# Tuning a minibinder against a bacterial polysaccharide biosynthesis protein

The target is a bacterial polysaccharide biosynthesis protein.

Target sequence: MKKNKICVISSCGGHLSEVRVLLPVYSTYDYFYVLNDKALLASDMQNKTYFITHAERNWKIFINMWEAFKIIRKERPTVLMSTGAGLIVPFSLIARFFFGIKTIYIETIAYVDRPSLTGKIMYYLADFFYYQWPGLKQFFPKGEYIGALL

Starting binder: QDKDDKDLDVKIFILELMVLLYEWDAEENGENVEDYEDYKELREEAREAREERYKKKRKEFADDDDDDDDDD

Computed backbone of the complex, before any changes:
């Protein structure tokens, strides 16, 4: 029996649409979402979603780290997965250094020829790093180009 | 990127992630993935999709060379 449990981390809108391309992957496991924006949820997401504090890239990241610790301790995921959104950073820090949880990160489709700030950080934190545009290879030589998801 | 190329790239990535997660499950359980038919089928599907992409890209490069033609 499969024992993986996947924490899918996103913001609403484009990032959520993007990560849901991977639904065939994670839906074969236990999974749940962590979002930092309130949105109308698809029926399959109801009762599977945590909403956390929307902290901009500032010292409030520590609030997100505490939220991450509580959620991870409660849900005990084995894998984090994200296609963007800055909240993956505090979650990955807690997951990696306190729980030994592996992270799959895909640089968002919006960044064609320059890296996002989140991507620059996640390049060093993720266990698997993917990107969607070939011009990003110079910034992420150890990552893997996968083409565009959308 | 051609729509067919994109669809193939997305298919390959989905299959690769499925294989990866299956392998992580087995590692967590101390199991050998080669014991599972589901895993072997998934890996073969991923291999076939990658081979399809390789053949398509090789044809694209060869079109320039076909005008000159011939590796001996």
């Amino acid at each position: 029996m499969k024992k993986n449990k996947i924490c899918v981390i996103s913001s609403c809108g484009g990032h959520l649409s993007e990560v849901r391309v991977l639904l065939p992957v994670y839906s074969t496991y236990d999974y749940f979402y962590v979002l930092n924006d309130k949105a109308l949820l698809a029926s399959d997401m109801q009762n599977k979603t945590y909403f956390i504090t929307h902290a901009e890239r500032n010292w409030k990241i520590f609030i997100n780290m505490w939220e991450a610790f509580k959620i991870i301790r409660k849900e005990r995921p084995t894998v984090l997965m994200s296609t963007g959104a800055g909240l993956i950073v505090p979650f990955s820090l807690i997951a990696r250094f306190f729980f030994g949880i592996k992270t799959i990160y895909i640089e968002t489709i919006a960044y064609v020829d320059r890296p996002s700030l989140t991507g620059k950080i996640m390049y060093y934190l993720a266990d698997f790093f993917y990107y969607q545009w070939p011009g990003l290879k110079q910034f992420f030589p150890k990552g893997e180009y996968i083409g565009a998801l959308l | 990127q051609d729509k067919d190329d994109k669809d193939l790239d997305v298919k390959i990535f989905i299959l690769e992630l499925m294989v990866l997660l299956y392998e992580w499950d087995a590692e967590e359980n101390g199991e050998n993935v080669e014991d599972y038919e589901d895993y072997k089928e998934l890996r073969e599907e991923a291999r076939e999709a990658r081979e399809e992409r390789y053949k398509k890209k090789r044809k694209e490069f060869a079109d320039d060379d076909d005008d000159d033609d011939d590796d001996d």

All structures and binding outcomes here are computed predictions, and none has been measured.

## Along the first helix

Do F13P, I14V, E16D and L20F make the starting design a better binder?

Prediction: No, a far worse one. In the starting design, F13 nestles among target L22, I106, Y130, I146 and L149, while I14 meets target P24 and V25. The variant cannot be placed reliably. Proline removes an aromatic ring and may distort the helix, though its effect is not isolated.

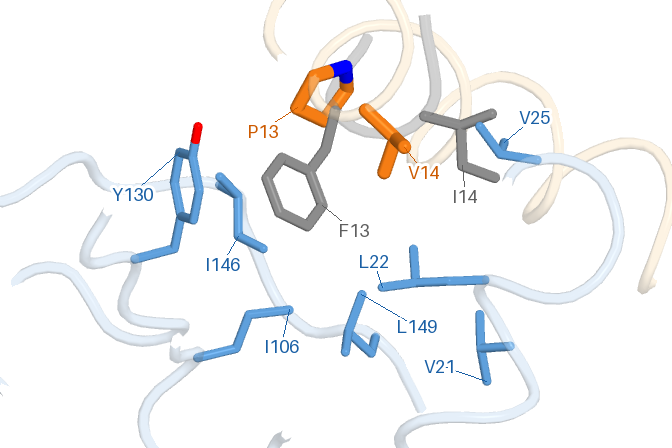
F13P and I14V near target V25, Y130 and L149, with old side chains gray, new ones orange and target residues blue. Dashes in these pictures mark polar contacts in a single prediction; the description keeps to bonds found in a majority of the models.

Do K6I, L21A, D25H and N29D compromise binding?

Prediction: Yes, severely. Binder L21 normally rests against target I6, Y29 and V79, and D25 hydrogen-bonds to target N4. No dependable arrangement emerges for the variant, perhaps because alanine underfills that hydrophobic patch and histidine disturbs the bonding.

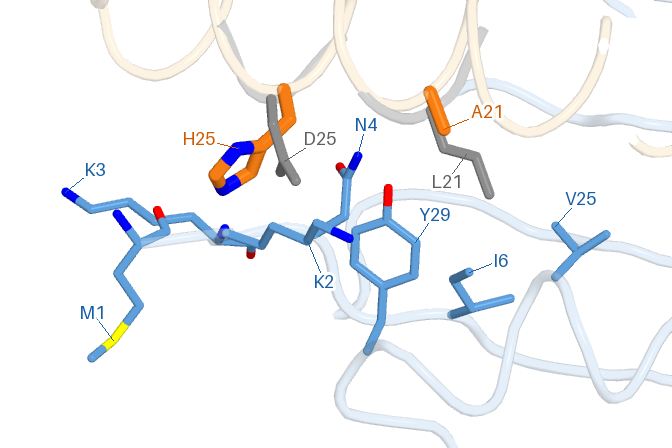
D25H and L21A overlaid on the earlier pose, near target N4, I6 and Y29.

Up, down or flat: where do I14R, L17V and W24F take binding?

Prediction: Up, and this variant becomes the running best. R14 keeps isoleucine's contacts with target P24 and V25 and adds a hydrogen bond to the target's V21 backbone, as suits a long side chain with a polar tip. The smaller V17 holds target L22 and V25 but gives up I104 and Y130.

F24 covers the same target residues as tryptophan: V79, K102, I104 and F128. Elsewhere, binder D9 gains a hydrogen bond to the target's A148 backbone. The new bonds may help, but no single swap can take the credit.

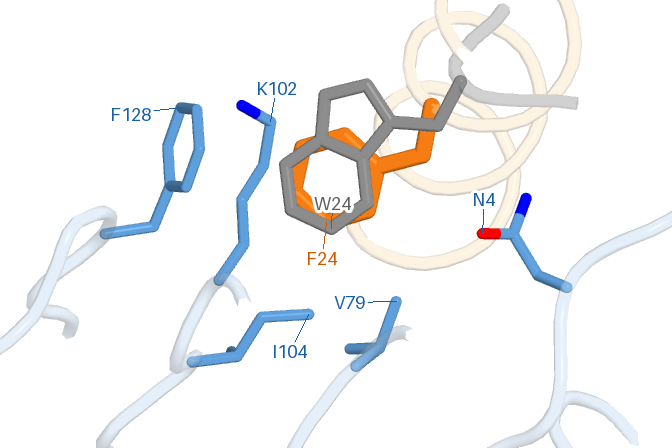
W24F beside target V79, K102, I104 and F128.

Does the variant with K6H, L21N, D25Q and R50K retain, exceed or fall short of the running best's binding?

Prediction: It falls far short. In the running best, L21 touches target I6 and Y29, D25 bonds to target N4 and Y29, and R50, on the second helix, forms a salt bridge with target E144. The variant has no trustworthy placement. Polar asparagine facing a hydrophobic patch is one plausible cause.

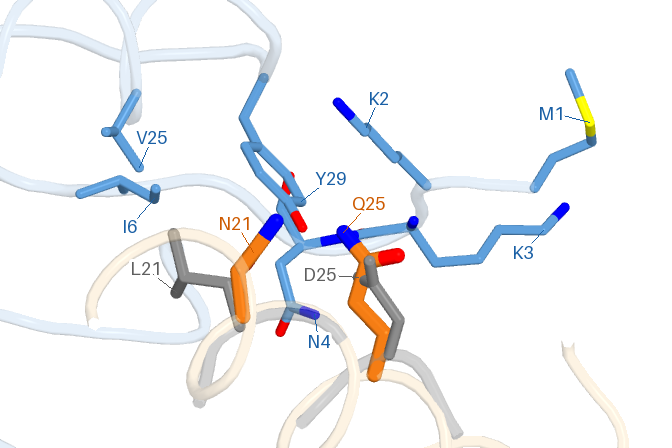
D25Q and L21N overlaid on the earlier pose, near target N4, I6 and Y29.

Is the binder improved by R14A, L21K and E28I?

Prediction: It appears not; binding worsens sharply. The variant's position is uncertain, but alanine cannot make arginine's side-chain bond to target V21, and lysine brings a charge to where leucine meets target I6 and Y29. Binder E28 has little contact to lose.

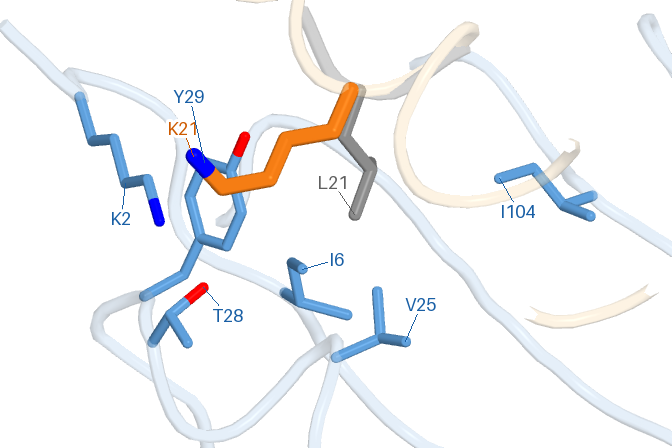
L21K overlaid on the earlier pose, near target I6, V25 and Y29.

## The middle of the helix and its neighbors

Gain, loss or no change from F13P, E16A and E28D?

Prediction: A large loss. P13 still reaches target I146 and L149 but loses the ring's contacts with target I106, Y130 and G147. Binder D9 also lets go of target A148. A16 removes a negative charge near target E144, and D28 bonds to target N4, yet these apparently cannot compensate.

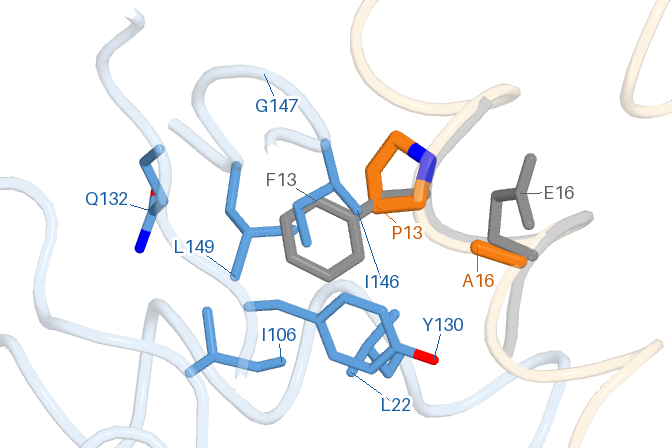
F13P and E16A near target I106, Y130, I146 and L149.

Do K6Y, R14K and E16Y make a better binder?

Prediction: No, a much worse one. Y6 adds a hydrogen bond to the target's L149 backbone, and Y16 replaces a like-charge pairing with a hydrogen bond to target E144. K14, however, keeps only target V25, losing P24 and the V21 bond, and binder R53 loses its bond to target I146. Those losses may outweigh the additions, although the contacts do not clearly explain so large a drop.

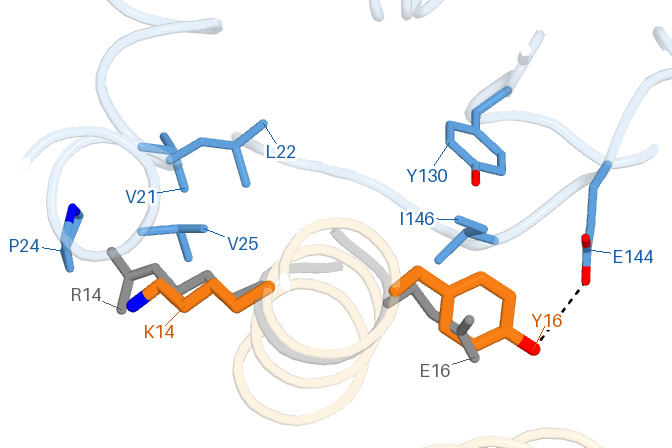
R14K and E16Y near target V21, P24, V25 and E144.

Is binding compromised by R14W, V17L, L20Y and L21I?

Prediction: Yes, badly. No convincing complex forms in the model. Tryptophan lacks arginine's flexible reach toward target V21, tyrosine adds bulk where L20 meets target I104, F128 and Y130, and isoleucine branches differently from L21. Shape may matter here as much as hydrophobicity.

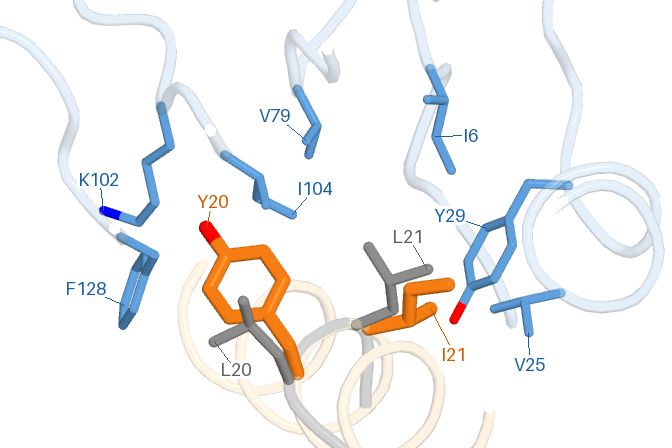
L21I and L20Y overlaid on the earlier pose, near target I6, Y29, I104 and F128.

Does binding go up, go down or stay flat with F13N, R14T, L21Q and R53I?

Prediction: Far down. The variant finds no reliable seat on the target. Polar amides replace the binder's hydrophobic F13 and L21, and the arginines that bond to the backbone of target V21 and I146 disappear. Any of these changes could contribute.

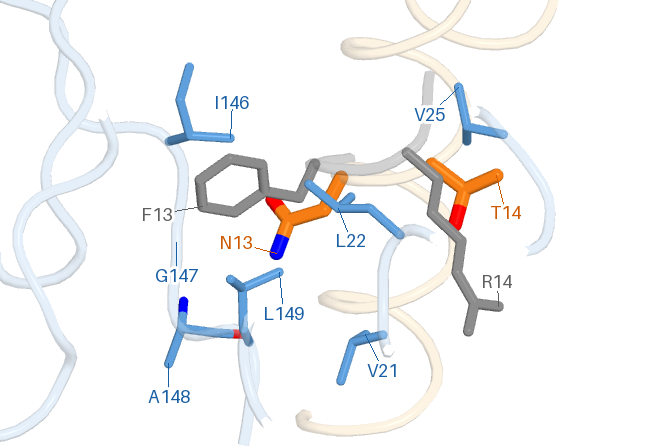
F13N and R14T overlaid on the earlier pose, near target V21, I146 and L149.

With D9E, R14E, M18F and F24L, does the binder match, exceed or fall short of the running best?

Prediction: It falls short. E9 and E14 lose the hydrogen bonds to the backbone of target A148 and V21, respectively. L24 keeps only target F128 from the patch that phenylalanine covers. F18 adds contact with target T28, seemingly too little in return.

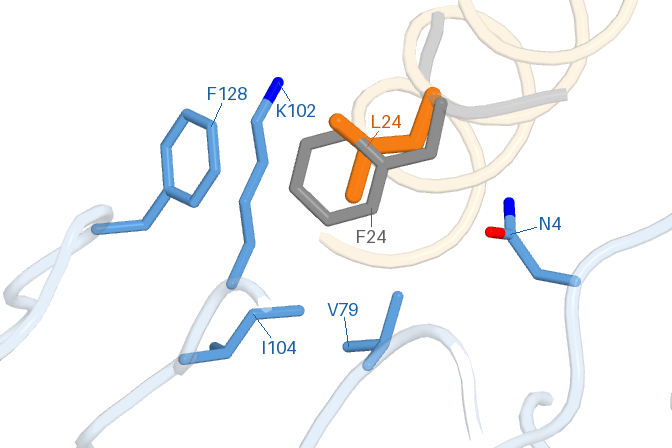
F24L beside target V79, K102, I104 and F128.

## Toward the target's N-terminal loop

Is the binder improved by K6R, Y22F, D25Q and E28M?

Prediction: It appears so, and these swaps join the running best. Whereas E28 only grazes the target, M28 lies along target K2, K3, N4 and T78. Lysines have long hydrocarbon stems, which may explain how methionine suits a positively charged loop.

Q25 trades aspartate's bonds to target N4 and Y29 for one to the N4 backbone, and binder L21 regains its own backbone bond to that residue. R6 and F22 leave their contacts essentially unchanged. A closer fit to the loop is a reasonable explanation, with the credit belonging to the set.

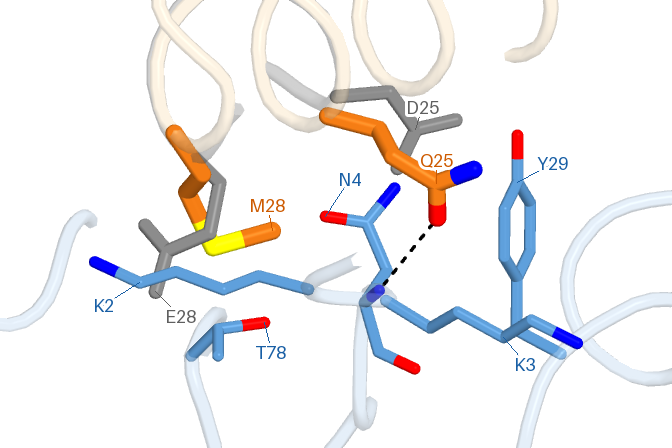
D25Q and E28M beside target K2, K3, N4 and T78.

Do R14F, L20I, F24D and M28D bring a gain, a loss or no change?

Prediction: A heavy loss. The variant cannot be docked with confidence. Phenylalanine cannot supply R14's bond to target V21, and short, charged aspartates probably cannot replace F24 against target V79, I104 and F128, or M28 along the loop.

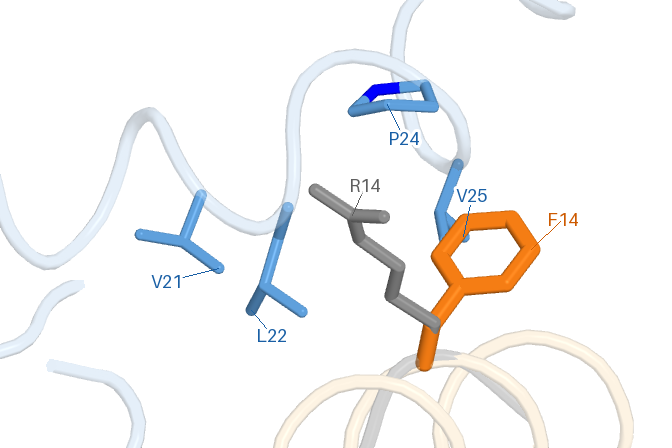
R14F overlaid on the earlier pose, near target V21, P24 and V25.

Do L21N, M28K and N29E make this a better binder?

Prediction: No, a far worse one. Its placement is unresolved. The swaps remove leucine from target I6, Y29 and V79, put a positive charge near target K2 and K3, and replace the asparagine that bonds to the target's K2 backbone. Together they may loosen this end of the helix.

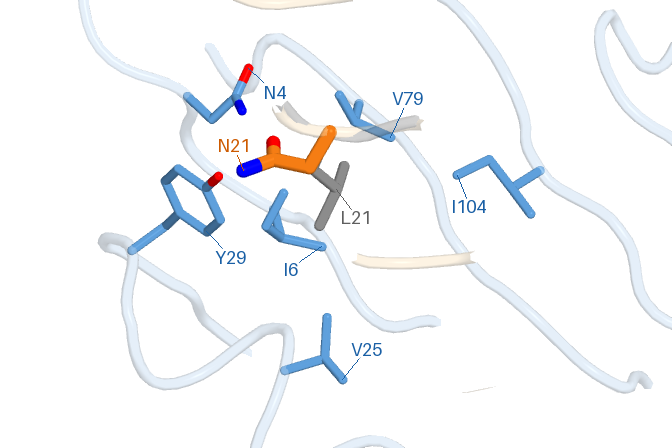
L21N overlaid on the earlier pose, near target I6, Y29 and V79.

## The target's strands and C-terminal loop

Do D9N, E16L and L20N compromise binding?

Prediction: No, it stays about the same, and the running best is unchanged. N9 preserves the bond to the target's A148 backbone, suggesting that the charge there is dispensable. L16 removes the like charge near target E144. N20 gives up target I104 but keeps F128 and hydrogen-bonds to Y130.

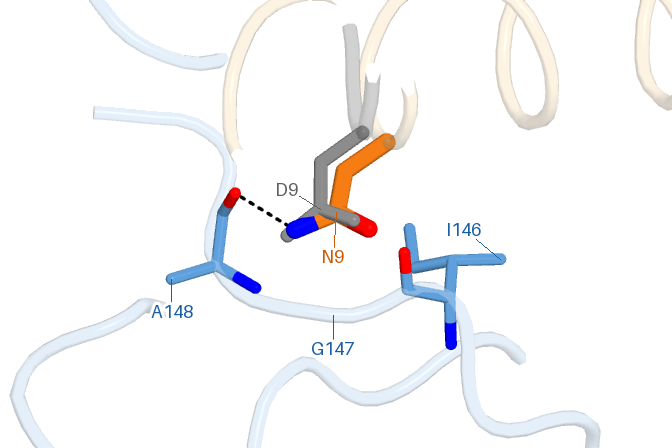
D9N beside target I146, G147 and A148.

Up, down or flat with L21F, F24I and E27W?

Prediction: Roughly flat, so the swaps are not kept. F21 retains target I6 and Y29, leaves V79 and reaches V25, Y26, M81 and I104. Meanwhile I24 loses target I104, and W27 touches target K102 without glutamate's salt bridge. Gains and losses may cancel.

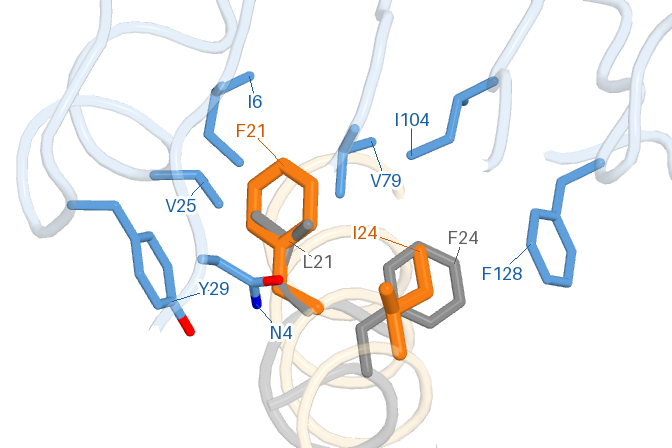
L21F and F24I among target I6, Y29, V79, I104 and F128.

Does the variant with F13V, R14K, R50N and R53M retain, exceed or fall short of the running best's binding?

Prediction: It falls short. V13 picks up target L22 but loses I106, Y130 and G147, and K14 again misses the bond to target V21. On the second helix, N50 and M53 make no lasting contact, forfeiting the links to target E144 and I146. The cost may be spread across both helices.

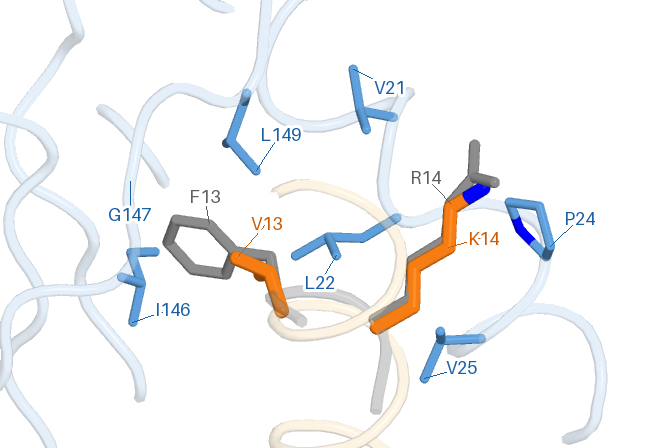
F13V and R14K near target V21, L22, V25 and I146.

Is the binder improved by V10A, L20N and D65A?

Prediction: It appears not; little changes, and the running best stands. A10 only brushes target V21 and L149, where valine sits snugly. N20 again bonds to target Y130, perhaps offsetting the loss of leucine. Binder position 65, in a loop, has no stable contact before or after.

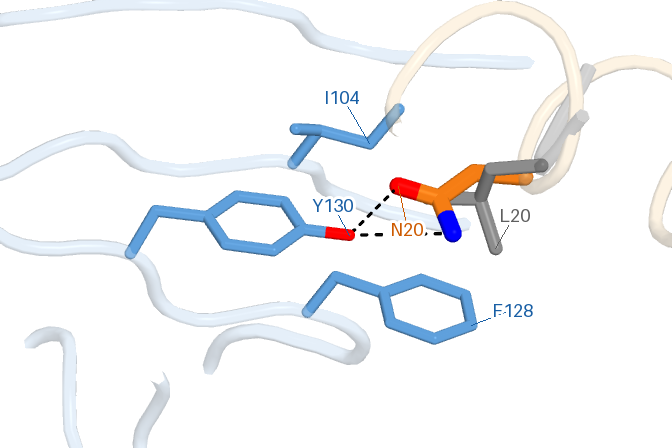
L20N beside target I104, F128 and Y130.

## The whole interface

The best design overall carries K6R, I14R, L17V, Y22F, W24F, D25Q and E28M. It is predicted to bind far better than the start, with a confidently modelled interface.

Final sequence: QDKDDRDLDVKIFRLEVMVLLFEFQAEMNGENVEDYEDYKELREEAREAREERYKKKRKEFADDDDDDDDDD

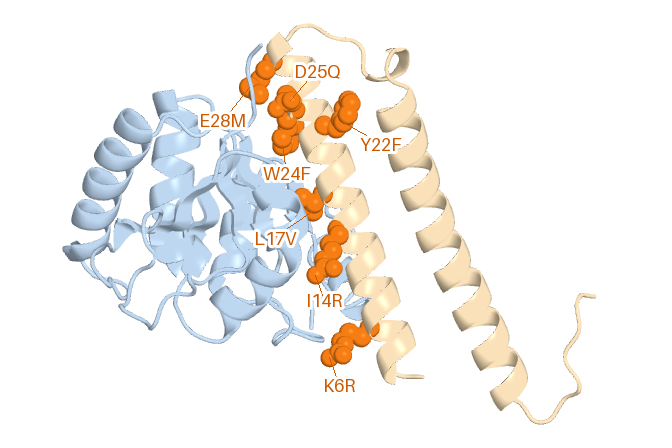
The final complex, with the target pale blue, the binder pale orange and side chains that differ from the start as orange spheres.

Because the swaps come in groups, the preferences at each position are inferences. The predictions favor a helix with a hydrophobic face built on binder positions 13, 21 and 24. That means phenylalanine at 13 against target I106, Y130 and L149, leucine at 21 against target I6 and Y29, and phenylalanine at 24 across target V79, I104 and F128. Phenylalanine at 21 is tolerated alongside isoleucine at 24 and tryptophan at 27.

Around that face, they favor arginine at binder position 14 to reach the target's V21 backbone, valine at 17, and glutamine at 25 with methionine at 28 along the target's N-terminal loop. Binder positions 9, 10, 16 and 20 look more forgiving, with asparagine acceptable at 9 and 20, where it finds hydrogen-bond partners.

In the binder, the predictions argue against proline or smaller side chains at 13, against alanine or polar and charged residues at 21, against aspartate at 24, and against replacing R14, even with lysine.